# Substitutions in a nanobody designed against VHS1019

The target is the VHS1019 protein.

Target sequence: MQTLNEAVSEAVQELSVTKTRLELIHQLGKTCPTLSTPTATRVMAQGEADLFEALNALRANQYDAAAVKLNDVITKVNYLSDTLANSLNPVLQPGEEFASSLKNMIYSVRRDLARSHTNAREYGARLQ

Starting nanobody, numbered sequentially rather than by an antibody scheme: EVQLVESGGGVVQPGGSLRLSCAASGSIAGIEEVAWYRQAPGKQRELVALIFNGVPFGSADSVKGRFTISRVNAKDTVYLQMNSLRPEDTALYYCYMRKYTRGGSTGYWGQGTLVTVSS

A model of the two together, with the target as the first chain:
């Protein structure tokens, strides 16, 4: 069984990588009409800020706070993924390859965030 | 378990070129993301270039047009071609790969290869 300190150290590293991938999605989204709207741009910035706060909370062993912020990030990422997916044709058309690949990257980030949220709850439970 | 070994770092003059290599070994099935990150002294680690599902995605603005990530399909070897190098590119360069499993995903880091750009 991995110690809590070891598990948290790995989780911090993984969440830091997730943060970098969200920042990349933000940059790549600037070339995507559905993700460069004022609303989508604001949602991305809010998600990045929430993720930064989640990471800091995790580093500070504030696991309940981290889980709350991770839920906030997940909400923003869900908005982004739904927005992009809804803009794509059910059958991929020529010229949609980049947006489809970006959607898959967003799905990967969403999956990783869900795992991070579950882990943060688990770490908090170990302290109680 | 995946082990990553970077190579190709060294000292080069401004304007020069280097090609970094990353060799993956171990349980490499399911690796879908490959990337290069770099960390300069006193700075945070930053993404340089990434391939996701075989499709290259953008480079950081600071390296756009100068660095190219590629992957050899027959070997799990990833390259970073670095052209028009500048002193600001001096950093420890890390290979990164992410593998997907049914229960989640796992990221793996190499130990890094040092690139120094100086006259």
């Amino acid at each position: 069984m991995q110690t809590l300190n070891e598990a948290v150290s790995e989780a911090v590293q993984e969440l830091s990588v997730t943060k970098t991938r969200l920042e990349l999605i933000h940059q790549l989204g600037k070339t995507c009409p559905t993700l460069s709207t004022p609303t989508a741009t604001r949602v991305m910035a809010q998600g990045e800020a929430d993720l930064f706060e989640a990471l800091n909370a995790l580093r500070a062993n504030q696991y309940d706070a981290a889980a709350v912020k991770l839920n906030d990030v997940i909400t923003k990422v869900n908005y982004l993924s739904d927005t992009l997916a809804n803009s794509l044709n059910p059958v991929l058309q020529p010229g949609e390859e980049f947006a489809s690949s970006l959607k898959n990257m967003i799905y990967s980030v969403r999956r990783d965030l869900a795992r991070s949220h579950t882990n943060a709850r688990e770490y908090g439970a170990r302290l109680q | 378990e995946v082990q990553l070994v970077e190579s190709g770092g060294g000292v080069v003059q401004p304007g020069g070129s280097l090609r970094l290599s990353c060799a993956a070994s171990g349980s490499i099935a399911g690796i879908e993301e490959v990337a290069w990150y770099r960390q300069a002294p006193g700075k945070q680690r930053e993404l340089v270039a990434l391939i996701f599902n075989g499709v290259p995605f953008g480079s950081a603005d600071s390296v756009k047009g100068r660095f190219t990530i590629s992957r050899v399909n027959a070997k799990d070897t990833v390259y970073l071609q670095m052209n028009s190098l500048r002193p600001e590119d001096t950093a420890l360069y890390y290979c990164y790969m992410r593998k997907y499993t049914r229960g989640g995903s796992t990221g793996y880091w190499g130990q890094g290869t040092l690139v120094t750009v100086s006259s």

All structures and effects on binding described here are computed, not measured.

## Step 1: p.Phe52Ile and p.Thr101Leu

In the starting design, the initial reference, binder Phe52 in CDR2 rests against target Asn104 and Met105, while Thr101 in CDR3 grazes target Arg111. With isoleucine and leucine in their places, predicted binding is reduced. No reliable pose emerges. Losing the aromatic ring may matter, but the two effects cannot be separated.

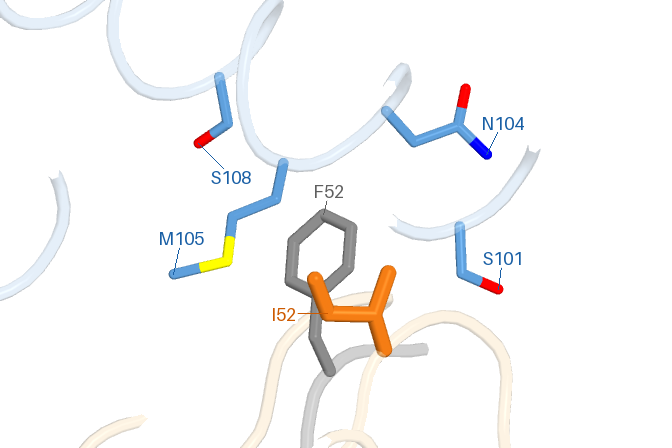
The p.Phe52Ile site, with the old side chain gray, the new one orange, and target Ser101, Asn104, Met105 and Ser108 blue. The close-ups each come from a single predicted structure, whose polar contacts are dashed; only those that persist from model to model count as bonds in the text.

## Step 2: p.Phe52Asp

Aspartate alone now replaces the binder ring beside target Asn104 and Met105. Computed binding goes down, and the nanobody cannot be placed with confidence. A short, charged side chain probably makes a poor partner for methionine.

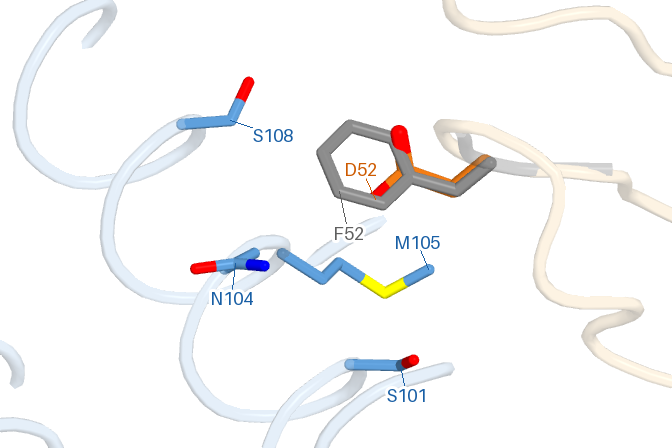
The p.Phe52Asp variant laid onto the reference pose, near target Asn104 and Met105.

## Step 3: p.Glu33Pro

Binder Glu33 in CDR1 lies against target Arg21, forming a salt bridge, and hydrogen-bonds to target Ser108. Proline here reduces predicted binding. The pose is uncertain, but proline can supply neither polar interaction and may also distort the backbone.

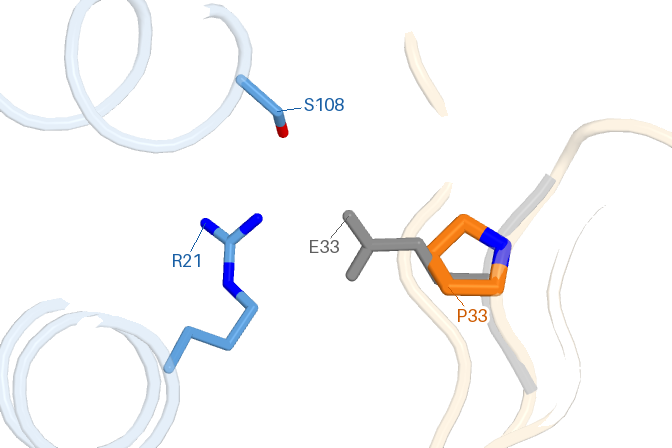
The p.Glu33Pro variant laid onto the reference pose, near target Arg21 and Ser108.

## Step 4: p.Glu33Asp and p.Thr101Gly

The binder acid paired with target Arg21 is shortened, and the threonine brushing target Arg111 loses its side chain. Predicted binding is reduced, with no dependable pose. Either shorter reach or a looser CDR3 could be responsible.

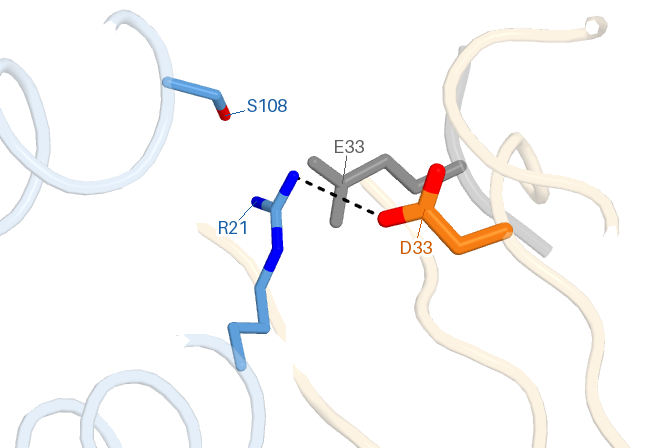
The p.Glu33Asp site with target Arg21 and Ser108.

## Step 5: p.Asn53His and p.Tyr96Phe

Binder Asn53 in CDR2 only skims target Asn104, and Tyr96 in CDR3 contacts target Val17. After both substitutions, predicted binding is essentially unchanged, so the starting design remains the reference. His53 reaches target Glu97, but Phe96 has no consistent partner, and binder Glu33 no longer presses against target Arg21. Gains and losses may cancel.

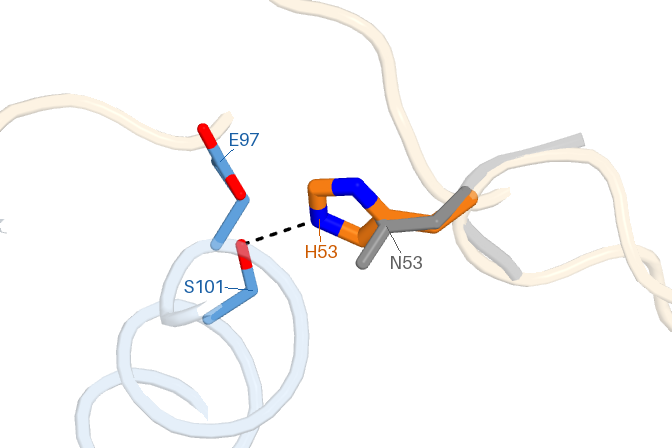
The p.Asn53His site near target Glu97 and Ser101, with the old binder laid onto the new pose.

## Step 6: p.Gly58Trp and p.Gly103Pro

Two binder glycines are replaced: Gly58 in CDR2, which scarcely reaches target Leu24, and Gly103 in CDR3, which makes no persistent contact. Computed binding goes up, and this variant becomes the reference.

Trp58 covers target Leu24, Gln27 and Leu28, and Pro103 meets target Arg115. Binder Glu32 also gains a hydrogen bond to target Ser108 and a salt bridge to target Arg111. The indole plausibly buries exposed leucine surface while proline stiffens the loop, though neither can be credited alone.

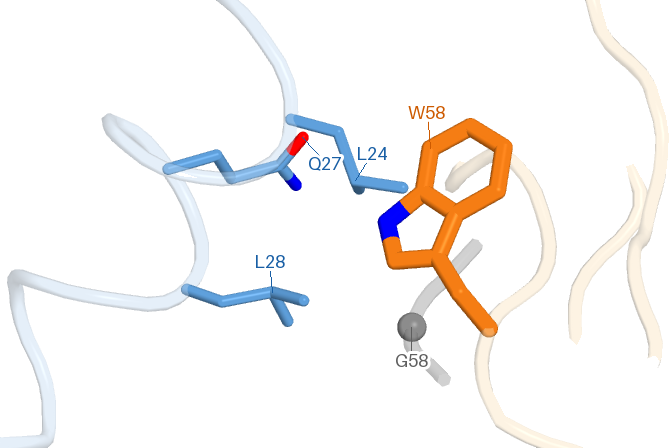
The p.Gly58Trp site with target Leu24, Gln27 and Leu28.

## Step 7: p.Glu32Tyr and p.Ser105Tyr

Tyrosines replace binder Glu32, the CDR1 partner of target Ser108 and Arg111, and Ser105 in CDR3, which hydrogen-bonds to target Arg111 and makes backbone hydrogen bonds with target Asp112 and Arg115. Predicted binding is reduced, and both are dropped. No trustworthy pose results; bulky rings may disrupt this polar network.

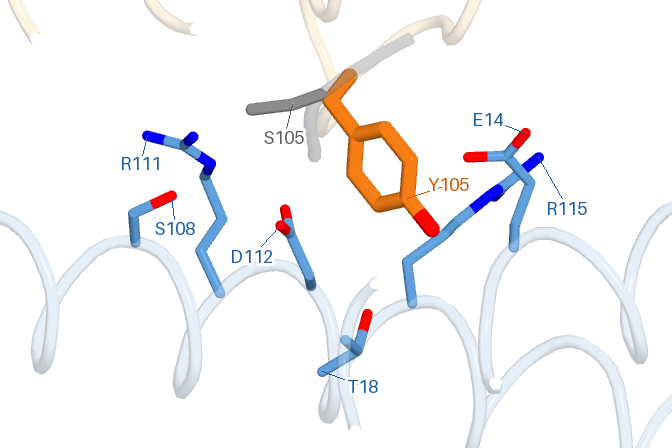
The p.Ser105Tyr site with target Glu14, Arg111, Asp112 and Arg115.

## Step 8: p.Glu33Asp and p.Arg98Tyr

Binder Glu33 pairs with target Arg21. Arg98 in CDR3 forms a salt bridge with target Asp112 and a hydrogen bond with target Ser108, but sits near the like charge of Arg21. Together the substitutions improve predicted binding and enter the reference.

The pose shifts. Asp33 keeps the salt bridge, and binder Glu32 now also pairs with target Arg21. Tyr98 lies along target Val17 and Arg21 and hydrogen-bonds to Asp112, while binder Trp58 reaches target Phe98. Relief of charge repulsion is a likely contributor. The contrast with step 4 suggests that the result with Asp33 depends on the accompanying changes.

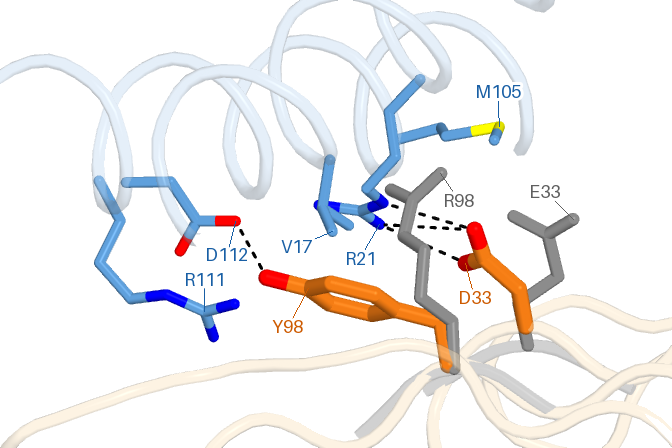
The p.Arg98Tyr and p.Glu33Asp sites near target Val17, Arg21 and Asp112, with the old binder laid onto the new pose.

## Step 9: p.Phe57Asn and p.Ser105Lys

Binder Phe57 in CDR2 nestles among target Leu28, Phe98 and Ser101, and binder Ser105 now hydrogen-bonds to target Arg115. With asparagine and lysine, computed binding goes down sharply. The pose is unresolved. Asparagine probably gives up hydrophobic contact, and lysine may be repelled by Arg115.

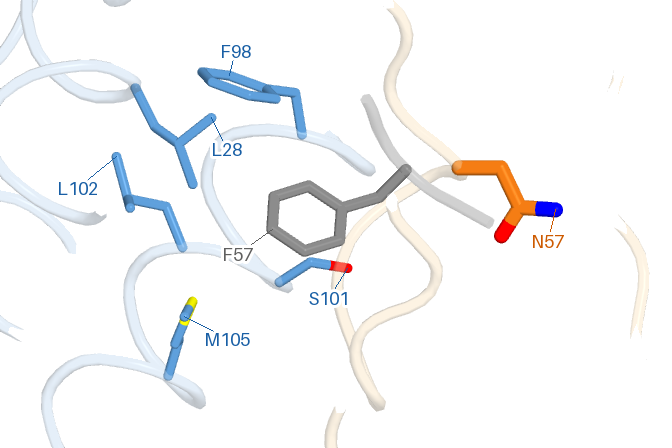
The p.Phe57Asn site laid onto the reference pose, near target Leu28, Phe98 and Ser101.

## Step 10: p.Asp33Tyr and p.Phe57Trp

Larger side chains replace binder Asp33, paired with target Arg21, and binder Phe57, seated against target Leu28, Phe98 and Ser101. Predicted binding is greatly reduced, leaving the reference as it is. Without a reliable pose, loss of the salt bridge and crowding by either ring remain conjectures.

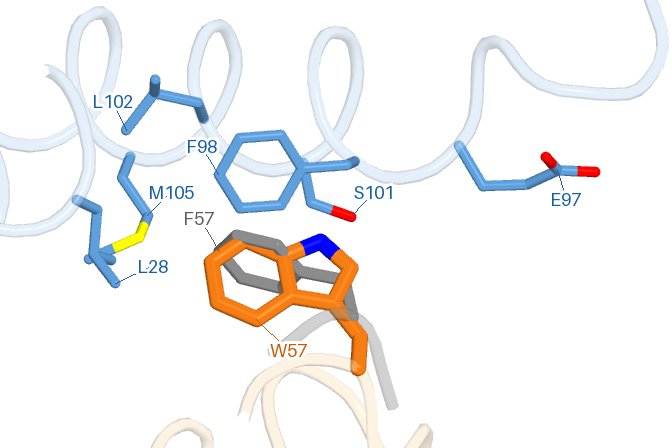
The p.Phe57Trp site with target Leu28, Phe98, Ser101 and Met105.

## Step 11: p.Ser105Pro

Proline replaces the binder serine that hydrogen-bonds to target Arg115. Predicted binding is improved, and the substitution is carried forward.

Pro105 fits against target Glu14, Val17 and Asp112. Binder Leu50 trades target Met105 for Leu24 and Leu28, while binder Glu32 releases target Ser108 and Arg111. This gain belongs to a single substitution: a compact, rigid ring apparently offers more here than the serine hydroxyl, perhaps by also holding CDR3 in shape.

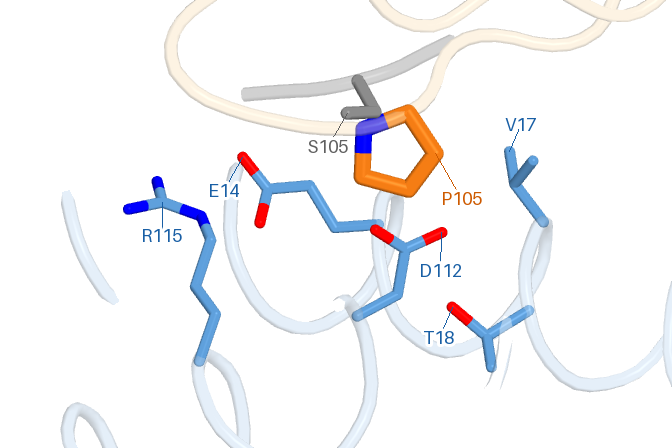
The p.Ser105Pro site with target Glu14, Val17, Asp112 and Arg115.

## Step 12: p.Tyr96Phe and p.Gly104Ser

Binder Tyr96 now leans on target Thr20, and Gly104 in CDR3 lightly brushes target Glu14 and Arg115. The pair of substitutions sends computed binding far down and is discarded.

Phe96 retains its contact and Ser104 hydrogen-bonds to target Glu14, but binder Tyr98 loses hydrogen bonds that it makes to target Arg21 and Arg111 in the reference. Lying between two prolines, position 104 may need glycine's backbone freedom, although the missing hydroxyl at 96 could also matter.

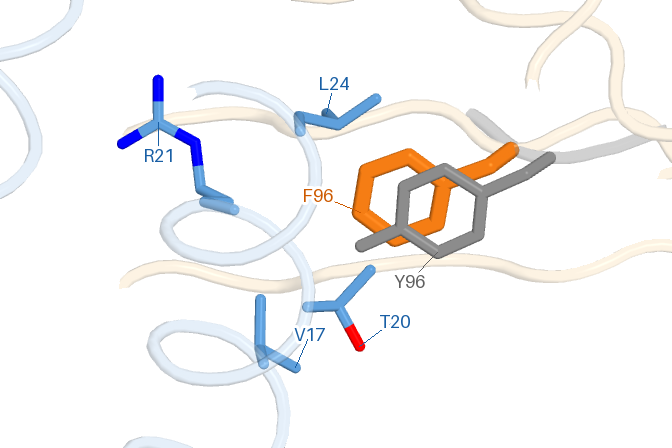
The p.Tyr96Phe site with target Val17, Thr20, Arg21 and Leu24.

## Step 13: p.Phe52Trp and p.Gly104Ala

Binder Phe52, against target Ser101 and Met105, is enlarged, and binder Gly104, near target Glu14 and Arg115, gains a methyl group. Predicted binding is strongly reduced.

Trp52 adds target Asn104 to its contacts and Ala104 meets target Glu14. However, binder Tyr98 loses the same hydrogen bonds as in step 12, and Pro103 no longer rests on target Arg115. The recurrence points toward Gly104 as important, though neither step isolates it.

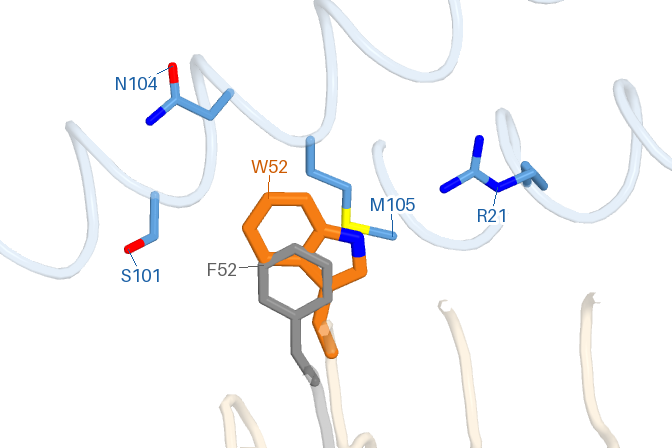
The p.Phe52Trp site with target Ser101, Asn104 and Met105.

## Step 14: p.Asp33Asn and p.Phe52Tyr

Binder Asp33 loses the charge facing target Arg21, and the binder ring on target Ser101 and Met105 gains a hydroxyl. Predicted binding is about unchanged, and the reference stands. Asn33 hydrogen-bonds to Arg21, and Tyr52 keeps the ring's contacts. A neutral polar group may suffice at 33, perhaps because binder Glu32 supplies a nearby charge.

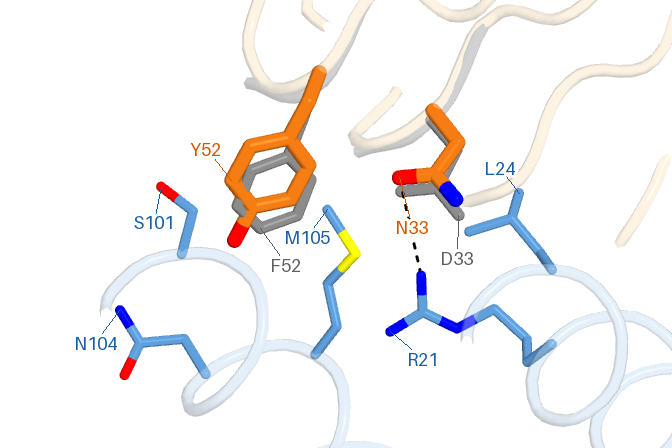
The p.Phe52Tyr and p.Asp33Asn sites with target Arg21, Ser101 and Met105.

## Step 15: p.Phe52Tyr and p.Tyr100Lys

Tyrosine again replaces binder Phe52 beside target Ser101 and Met105, while lysine replaces Tyr100, a CDR3 residue lying against target Arg111. Computed binding goes up, and both join the reference.

Tyr52 keeps the same partners, and binder Trp58 regains contact with target Gln27. Yet Lys100 brings a like charge near target Arg111, and binder Tyr98 loses its hydrogen bond to that arginine. The contacts do not readily explain the gain.

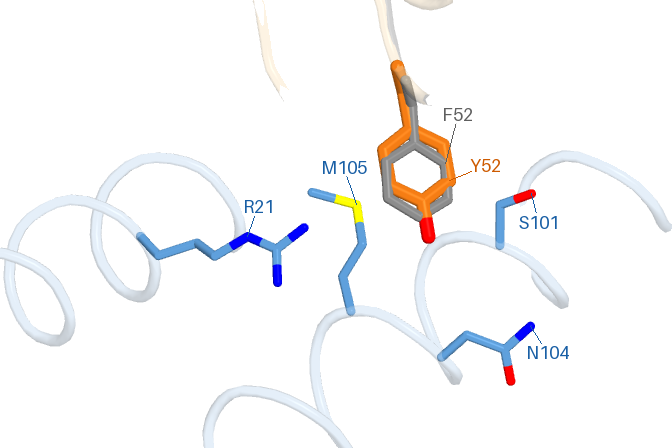
The p.Phe52Tyr site with target Ser101, Asn104 and Met105.

## Step 16: p.Tyr52Asp

Aspartate takes the place of the binder ring covering target Ser101 and Met105. Predicted binding is greatly reduced, and Tyr52 stays.

Asp52 hardly reaches Met105. Binder Gly54 and Val55 find new contacts, but binder Phe57 leaves target Leu28 and Phe98. Together with step 2, this suggests that the ring both covers nonpolar surface and helps position CDR2.

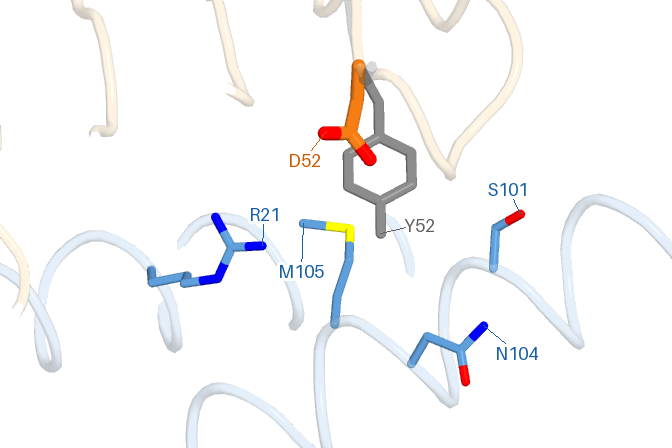
The p.Tyr52Asp site with target Arg21, Ser101, Asn104 and Met105.

## The resulting design and what the target favors

The best design is that of step 15, carrying p.Glu33Asp, p.Phe52Tyr, p.Gly58Trp, p.Arg98Tyr, p.Tyr100Lys, p.Gly103Pro and p.Ser105Pro. Its predicted binding is greatly improved over the start, and its interface is modelled with confidence.

Final sequence: EVQLVESGGGVVQPGGSLRLSCAASGSIAGIEDVAWYRQAPGKQRELVALIYNGVPFWSADSVKGRFTISRVNAKDTVYLQMNSLRPEDTALYYCYMYKKTRPGPTGYWGQGTLVTVSS

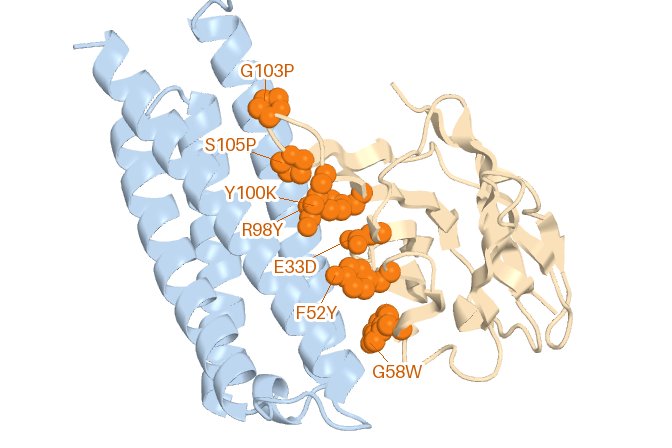
The whole final complex, with the target pale blue, the binder pale orange and the side chains that differ from the start as orange spheres.

On this helical surface, the predictions favor broad hydrophobic coverage. Binder Phe57 and Trp58 cover target Leu28 and Phe98, binder Leu47 and Leu50 meet target Leu24, and tyrosine or phenylalanine at binder position 52 rests on target Met105.

Around target Arg21, they favor acids at binder positions 32 and 33, with asparagine apparently tolerated at 33, and an uncharged Tyr98 that also reaches target Asp112. In CDR3 they favor the compact run of Pro103, Gly104 and Pro105 beside target Glu14, Val17 and Arg115, with binder Tyr96 kept against target Thr20. The role of binder Lys100 is unresolved.

The predictions argue directly against aspartate at binder position 52 and proline at 33. On the weaker evidence of paired substitutions, they also disfavor replacing Phe57 or Gly104, isoleucine or tryptophan at 52, tyrosine at 32 or 33, and large side chains at 105.